Biochemist: What are we starting from, and how does it sit? I have a 69-residue minibinder and its target, the putative phycocyanobilin lyase CpcS 2 from Nostoc sp.

The target sequence is: MKSLSKLVRTVDESQIIEFFQESVGEWCSQRRYYTLPDGETKEMMSMITIRFLEQGCDELQKLAQIHKLAESVFLICGAEVTWCSTDVLKNRSESEGSTLFGALGNILYRDRGFATSKPVTAQYNFPNPKTLCLRTEYNGSVFEEELKLIGSKYRTRQTIISRAGEQLMIGQYIEKRIVQ

The starting binder is: MKKVKGKFFLLVDKNGEEIEIMNIINGLTHKFSRFGKKDKDIKLSSSNISKEKVKELILSLGYDEVIIL

Folding the sequences together gives this model.
Amino acid sequence: MKSLSKLVRTVDESQIIEFFQESVGEWCSQRRYYTLPDGETKEMMSMITIRFLEQGCDELQKLAQIHKLAESVFLICGAEVTWCSTDVLKNRSESEGSTLFGALGNILYRDRGFATSKPVTAQYNFPNPKTLCLRTEYNGSVFEEELKLIGSKYRTRQTIISRAGEQLMIGQYIEKRIVQ
Amino acid sequence: MKKVKGKFFLLVDKNGEEIEIMNIINGLTHKFSRFGKKDKDIKLSSSNISKEKVKELILSLGYDEVIIL
């Protein structure tokens, strides 16, 4: 048996491993959605927990099955994001949920999308080690996201949703790490 | 028209402590409250205002330092 040769990870794969590892913890997230061009806003507050997923874990195997990947394909790492959200304008609790992310090559596999409960994929890249960019397409819509780690305390996230080349909505998120 | 872009600014106090991140959407006027603090209104009526002008405006509200993110 040939010993496991050292697997050569791409730069993108090394970067998303580190990005997910650095994202681990609990976050207080405040977000606003702006419907374009009117600028109407919706505001949400969420408590978010992010957990790192190791290659070979049950969650990543499940995610690969959902995407009907061959049994010989192993997602290299991932993240589980769990949230509990409150509509800030109405000052009431309303929802909770979780989602799984798994990476392989330059593709990020997800168990659901922003506006769908069906599995989706995103292309991802790192313009620098602290900035993750995602592009997802489904049902005629394009979702362009930027997630940025700022020191150890903050994350920013911006989601631009377009359809037929027109921007329809922009979401902006400011997330502060909760120190225990 | 052109893609709308959001910008984030890290606000720092006189002691060098990071206070909050403020967000602006170029081409829209909005404000963003600091966590657990009174809102401060920043209104941008022009879609073409530069990041430097936004920084000047934020500083005029009494912040000691603004870092463009």

Structural biologist: It has no reliably placed position on the target. Every structure and outcome I describe is computed, so take each as plausible but untested by experiment.

Biochemist: Call the best design so far the template. Would the swaps E18W and L69M together tighten or loosen its grip?

Structural biologist: Loosen it, by prediction. One binder loop trades an acid for a bulky aromatic, and the terminal leucine becomes a more flexible methionine. Neither design docks convincingly, so contacts can't explain the drop. The template stays.

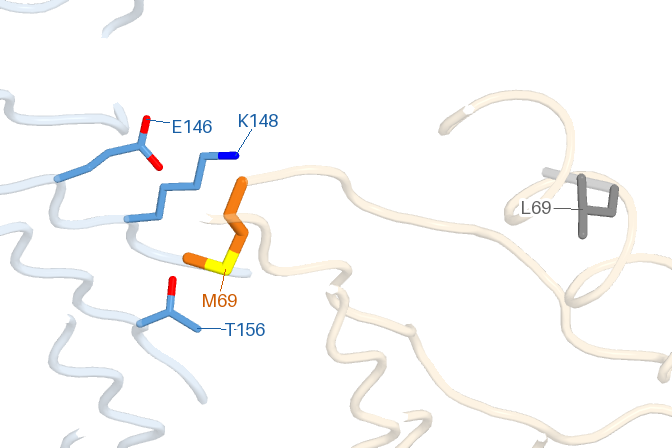
L69M near target Glu146, Lys148 and Thr156, with the old side chain gray, the new one orange and target residues blue. Dashes in these pictures mark polar contacts in a single prediction; the description keeps to bonds found in a majority of the models.

Biochemist: I need a binder at least as good as the template. Does F8Y clear that bar?

Structural biologist: No, it is predicted to fall short. The swap adds a hydroxyl to a ring in the binder's first strand, but the placement is still too uncertain to say why that hurts.

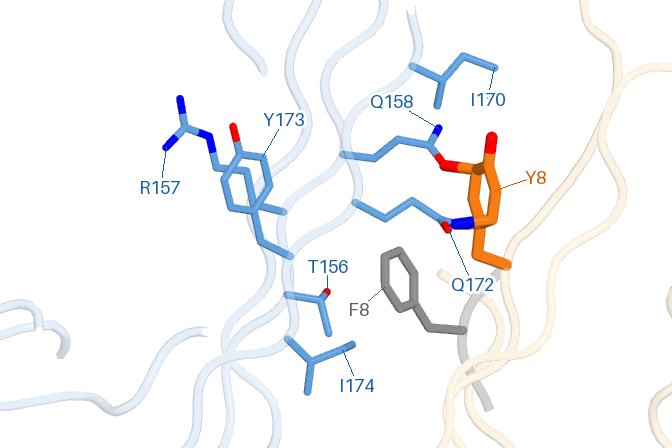
F8Y with target residues including Thr156, Gln158, Gln172 and Ile174.

Biochemist: If the N23S variant were made, would it lose grip?

Structural biologist: No, its predicted grip tightens. The binder now takes a defined position, with Ser23 in its second strand hydrogen-bonding to target Gln172. Serine may fit a polar spot where the longer asparagine sits awkwardly. This becomes the template.

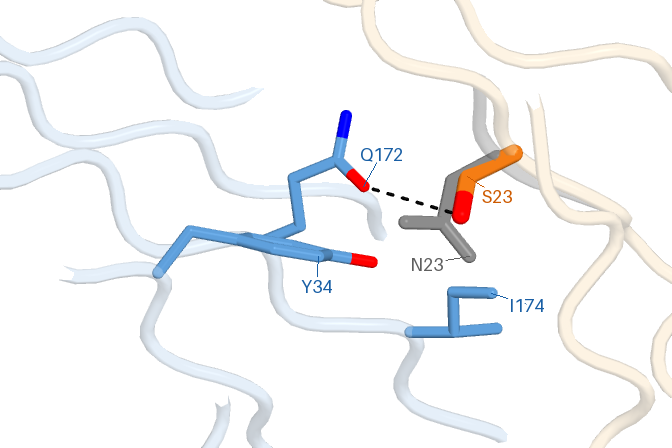
N23S with target Tyr34, Gln172 and Ile174.

Biochemist: After S23A and S33A, does it bind more or less avidly?

Structural biologist: Far less avidly, the prediction suggests. In the template, binder Ser23 hydrogen-bonds to target Gln172, and Ser33, in the binder's third strand, to target Arg32. Alanines can make neither bond, and the docking becomes uncertain. The missing hydroxyls are a likely cause, though I can't divide the blame.

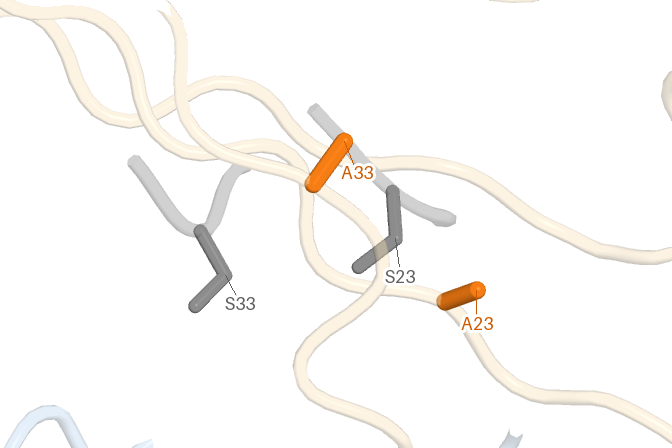
S23A and S33A, with the old binder laid onto the new pose.

Biochemist: How would binding shift if the binder took on G6L?

Structural biologist: It is expected to weaken sharply. Gly6, in the binder's first strand, makes a backbone hydrogen bond to target Gln158, and with leucine no clear arrangement survives. Having no side chain probably lets the strand come close enough for that bond.

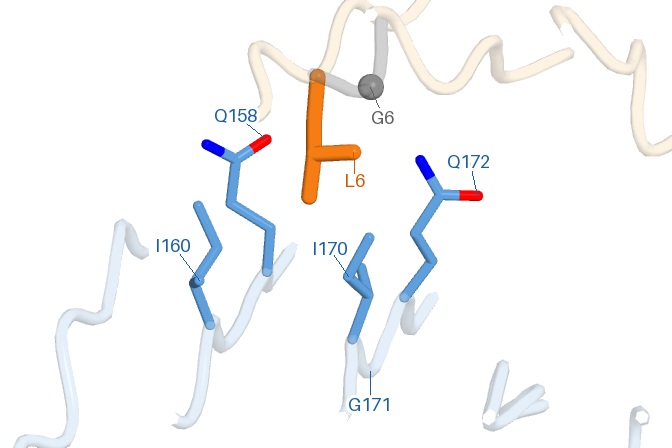
G6L with target residues including Gln158, Ile160 and Ile170.

Biochemist: Would E18I tighten or loosen the grip?

Structural biologist: Loosen it greatly, as modelled. The binder's loop residue Glu18 rests against target Tyr154, while the isoleucine variant finds no dependable position. A branched, greasy side chain may suit this loop poorly, but that contact hardly explains so large a fall.

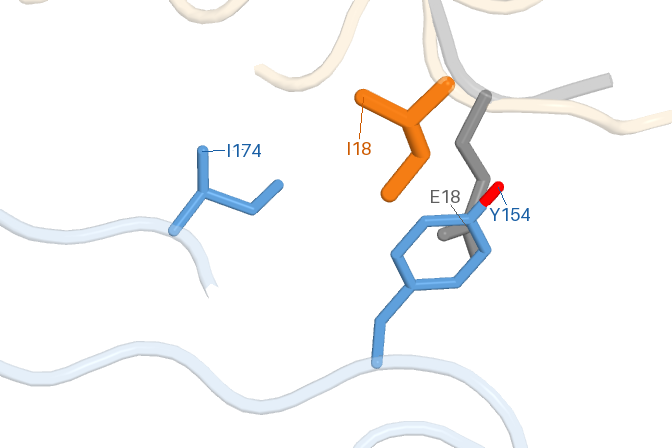
E18I with target Tyr154 and Ile174.

Biochemist: Does F8L at least match the template?

Structural biologist: No, its predicted binding falls short. Binder Phe8 lies across target Thr156, Gln158, Gln172 and Ile174, and with leucine the placement turns doubtful. A broad, flat ring probably covers these strands better than a smaller, branched group. The template still carries only N23S.

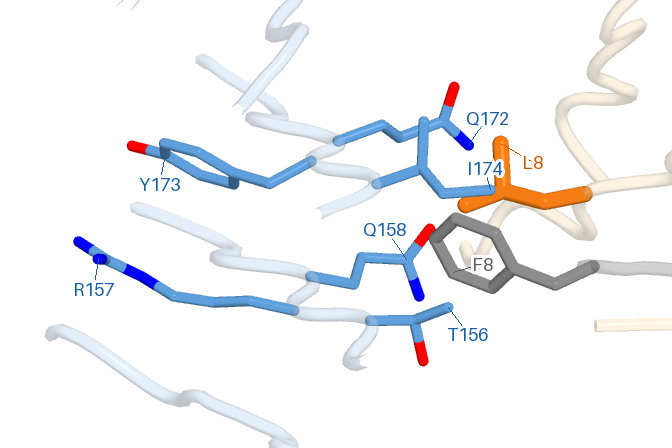
F8L with target residues including Thr156, Gln158, Gln172 and Ile174.

Biochemist: With K7Q and S46D together, would the binder lose grip?

Structural biologist: No, its computed grip tightens, and both swaps enter the template. Binder position 7, in the first strand, only grazes target Gln158 and Gln172 before and after, and loop position 46 has no lasting contact either way. Elsewhere, binder Leu28 now settles against target Tyr34 and Gly39. The benefit may be indirect, and neither swap can be credited alone.

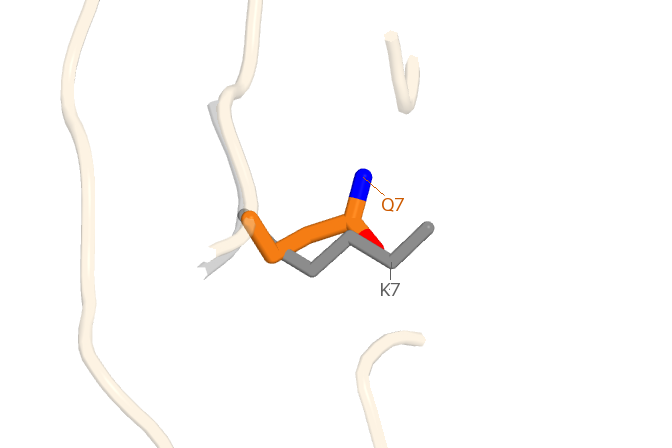
K7Q, with no target residue near enough to draw.

Biochemist: After D39N, does it bind more or less avidly?

Structural biologist: Apparently neither; predicted binding looks unchanged. Asp39, in a binder loop, forms a salt bridge with target Arg32, whereas neutral asparagine simply leans on it. Binder Lys3, Leu10 and Phe35 also lose touch with target Gln167, Ile150 and Ile174, respectively. The salt bridge seems dispensable, but with no gain the template keeps aspartate.

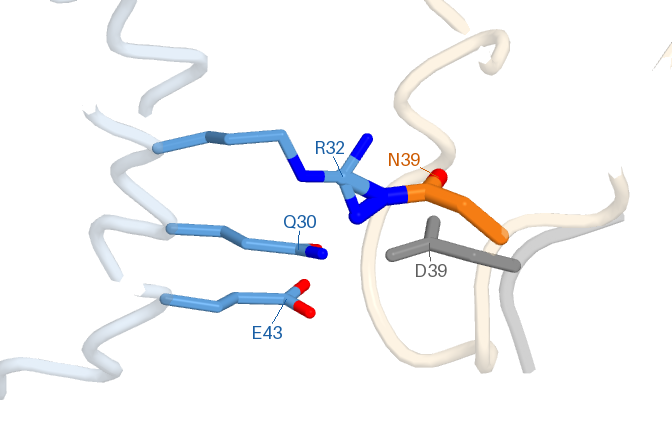
D39N with target Gln30, Arg32 and Glu43.

Biochemist: How would binding shift with S23Y?

Structural biologist: It would likely weaken, according to the prediction. Binder position 23 gives up its hydrogen bond to target Gln172, and the ring lies against target Tyr34, Leu36 and Ile170. The binder moves, gaining a salt bridge from its Lys2 to target Glu166 but parting its Phe8 from target Gln172. Tyrosine probably holds its hydroxyl too far out to replace serine's.

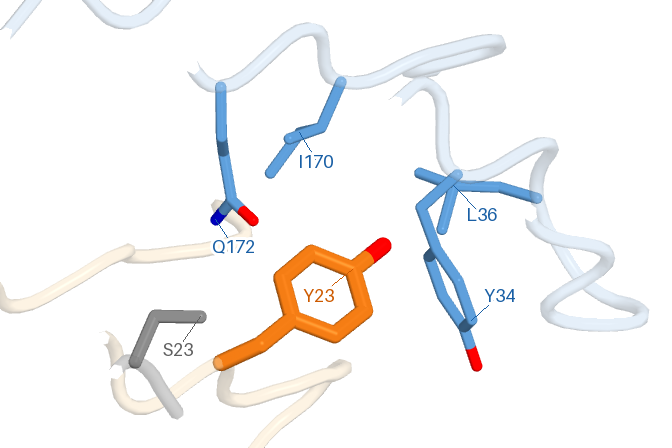
S23Y with target Tyr34, Leu36, Ile170 and Gln172.

Biochemist: On the present template, would F8Y tighten or loosen the grip?

Structural biologist: Loosen it considerably, by prediction. Binder Tyr8 keeps the packing against target Thr156, Gln172 and Ile174, loses Gln158, and hydrogen-bonds to the target backbone at Arg157 and Tyr173. Target Lys153 also switches its salt bridge from binder Glu17 to Glu18. The new bonds may not repay the cost of taking a hydroxyl out of water, which would fit the earlier round with this swap too.

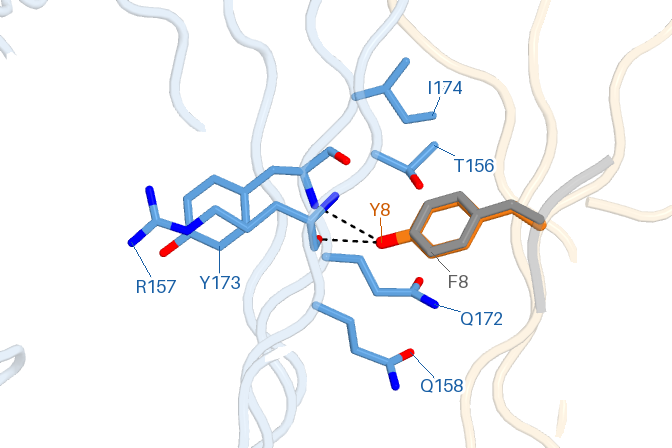
F8Y with target residues including Arg157, Gln158 and Tyr173.

Biochemist: Does E18Y clear the bar set by the template?

Structural biologist: No, it is computed to fall short. Binder Glu18 rests on target Tyr154, but the new ring only brushes it. The binder shifts, bringing its Ile19 against target Tyr154 and Thr156 while its Phe8 leaves target Gln172. Tryptophan, isoleucine and tyrosine here all appear in poorer designs, so this loop may prefer a charged residue, though tryptophan comes with another swap.

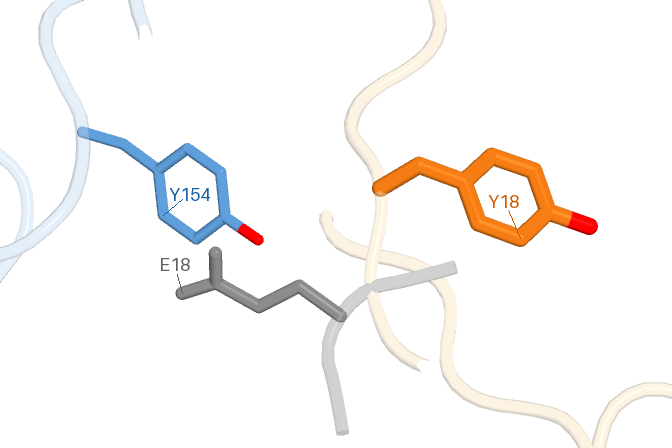
E18Y with target Tyr154.

Biochemist: If the K40I variant were made, would it lose grip?

Structural biologist: No, its grip is expected to tighten, and it becomes the template. Neither lysine nor isoleucine at this binder loop position holds a steady contact with the target. Binder Ser33 does gain a hydrogen bond to target Gln30, so the loop may settle differently, but direct contacts don't explain the gain.

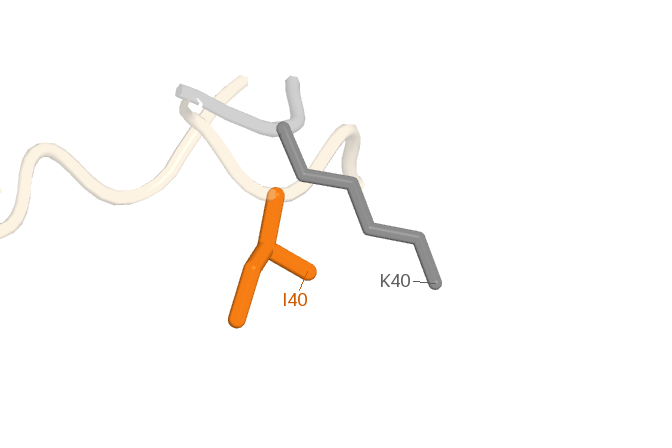
K40I, with the old binder laid onto the new pose.

Biochemist: After I21Q, does it bind more or less avidly?

Structural biologist: Much less avidly, as modelled. Ile21, in the binder's second strand, nestles among target Ile150, Tyr154, Thr156 and Ile174. Glutamine keeps only Ile174, and the binder moves, losing contacts that include its Val4 backbone bond to target Gln167. A polar amide probably suits this largely hydrophobic patch badly.

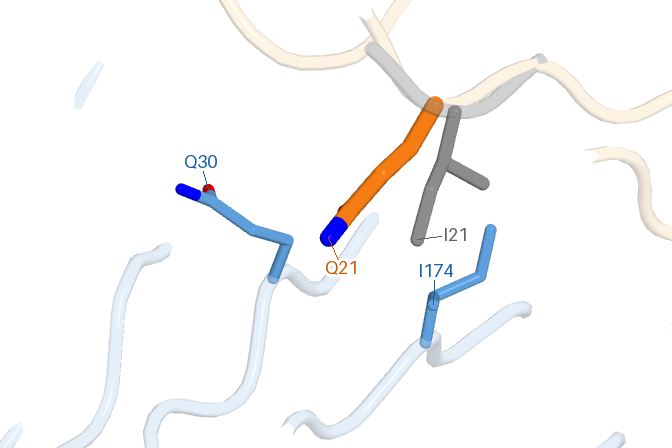
I21Q with target Gln30 and Ile174.

Biochemist: Which design comes out best overall?

Structural biologist: The one carrying K7Q, N23S, K40I and S46D. It is predicted to bind far better than the start, with moderate confidence in its interface.

Its sequence is: MKKVKGQFFLLVDKNGEEIEIMSIINGLTHKFSRFGKKDIDIKLSDSNISKEKVKELILSLGYDEVIIL

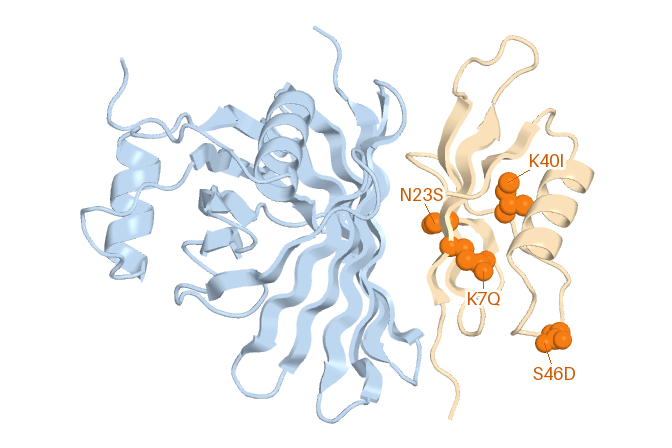
The final complex, with the target pale blue, the binder pale orange and the side chains changed from the start as orange spheres.

Biochemist: So what does this target want from a binder?

Structural biologist: The predictions favor binder strands lying close against the target's strands. On the binder, that means glycine at 6, phenylalanine at 8, a hydrophobic isoleucine at 21 for the patch around target Ile150 and Ile174, and a small hydrogen-bonding serine at 23 for target Gln172.

Around that core, binder Ile25 and Leu28 cover target Tyr34, binder Phe35 lies against target Met45 and Ile174, and binder Ser33 bonds to target Gln30 and Arg32, though none of these is tested alone. The predictions also favor keeping binder Glu18, Ile40, and Gln7 with Asp46, while position 39 accepts aspartate or asparagine.

They argue against bulk at binder positions 6 and 23, leucine or tyrosine at 8, greasy or aromatic residues at 18, a polar amide at 21, and stripping the hydroxyls from 23 and 33 together.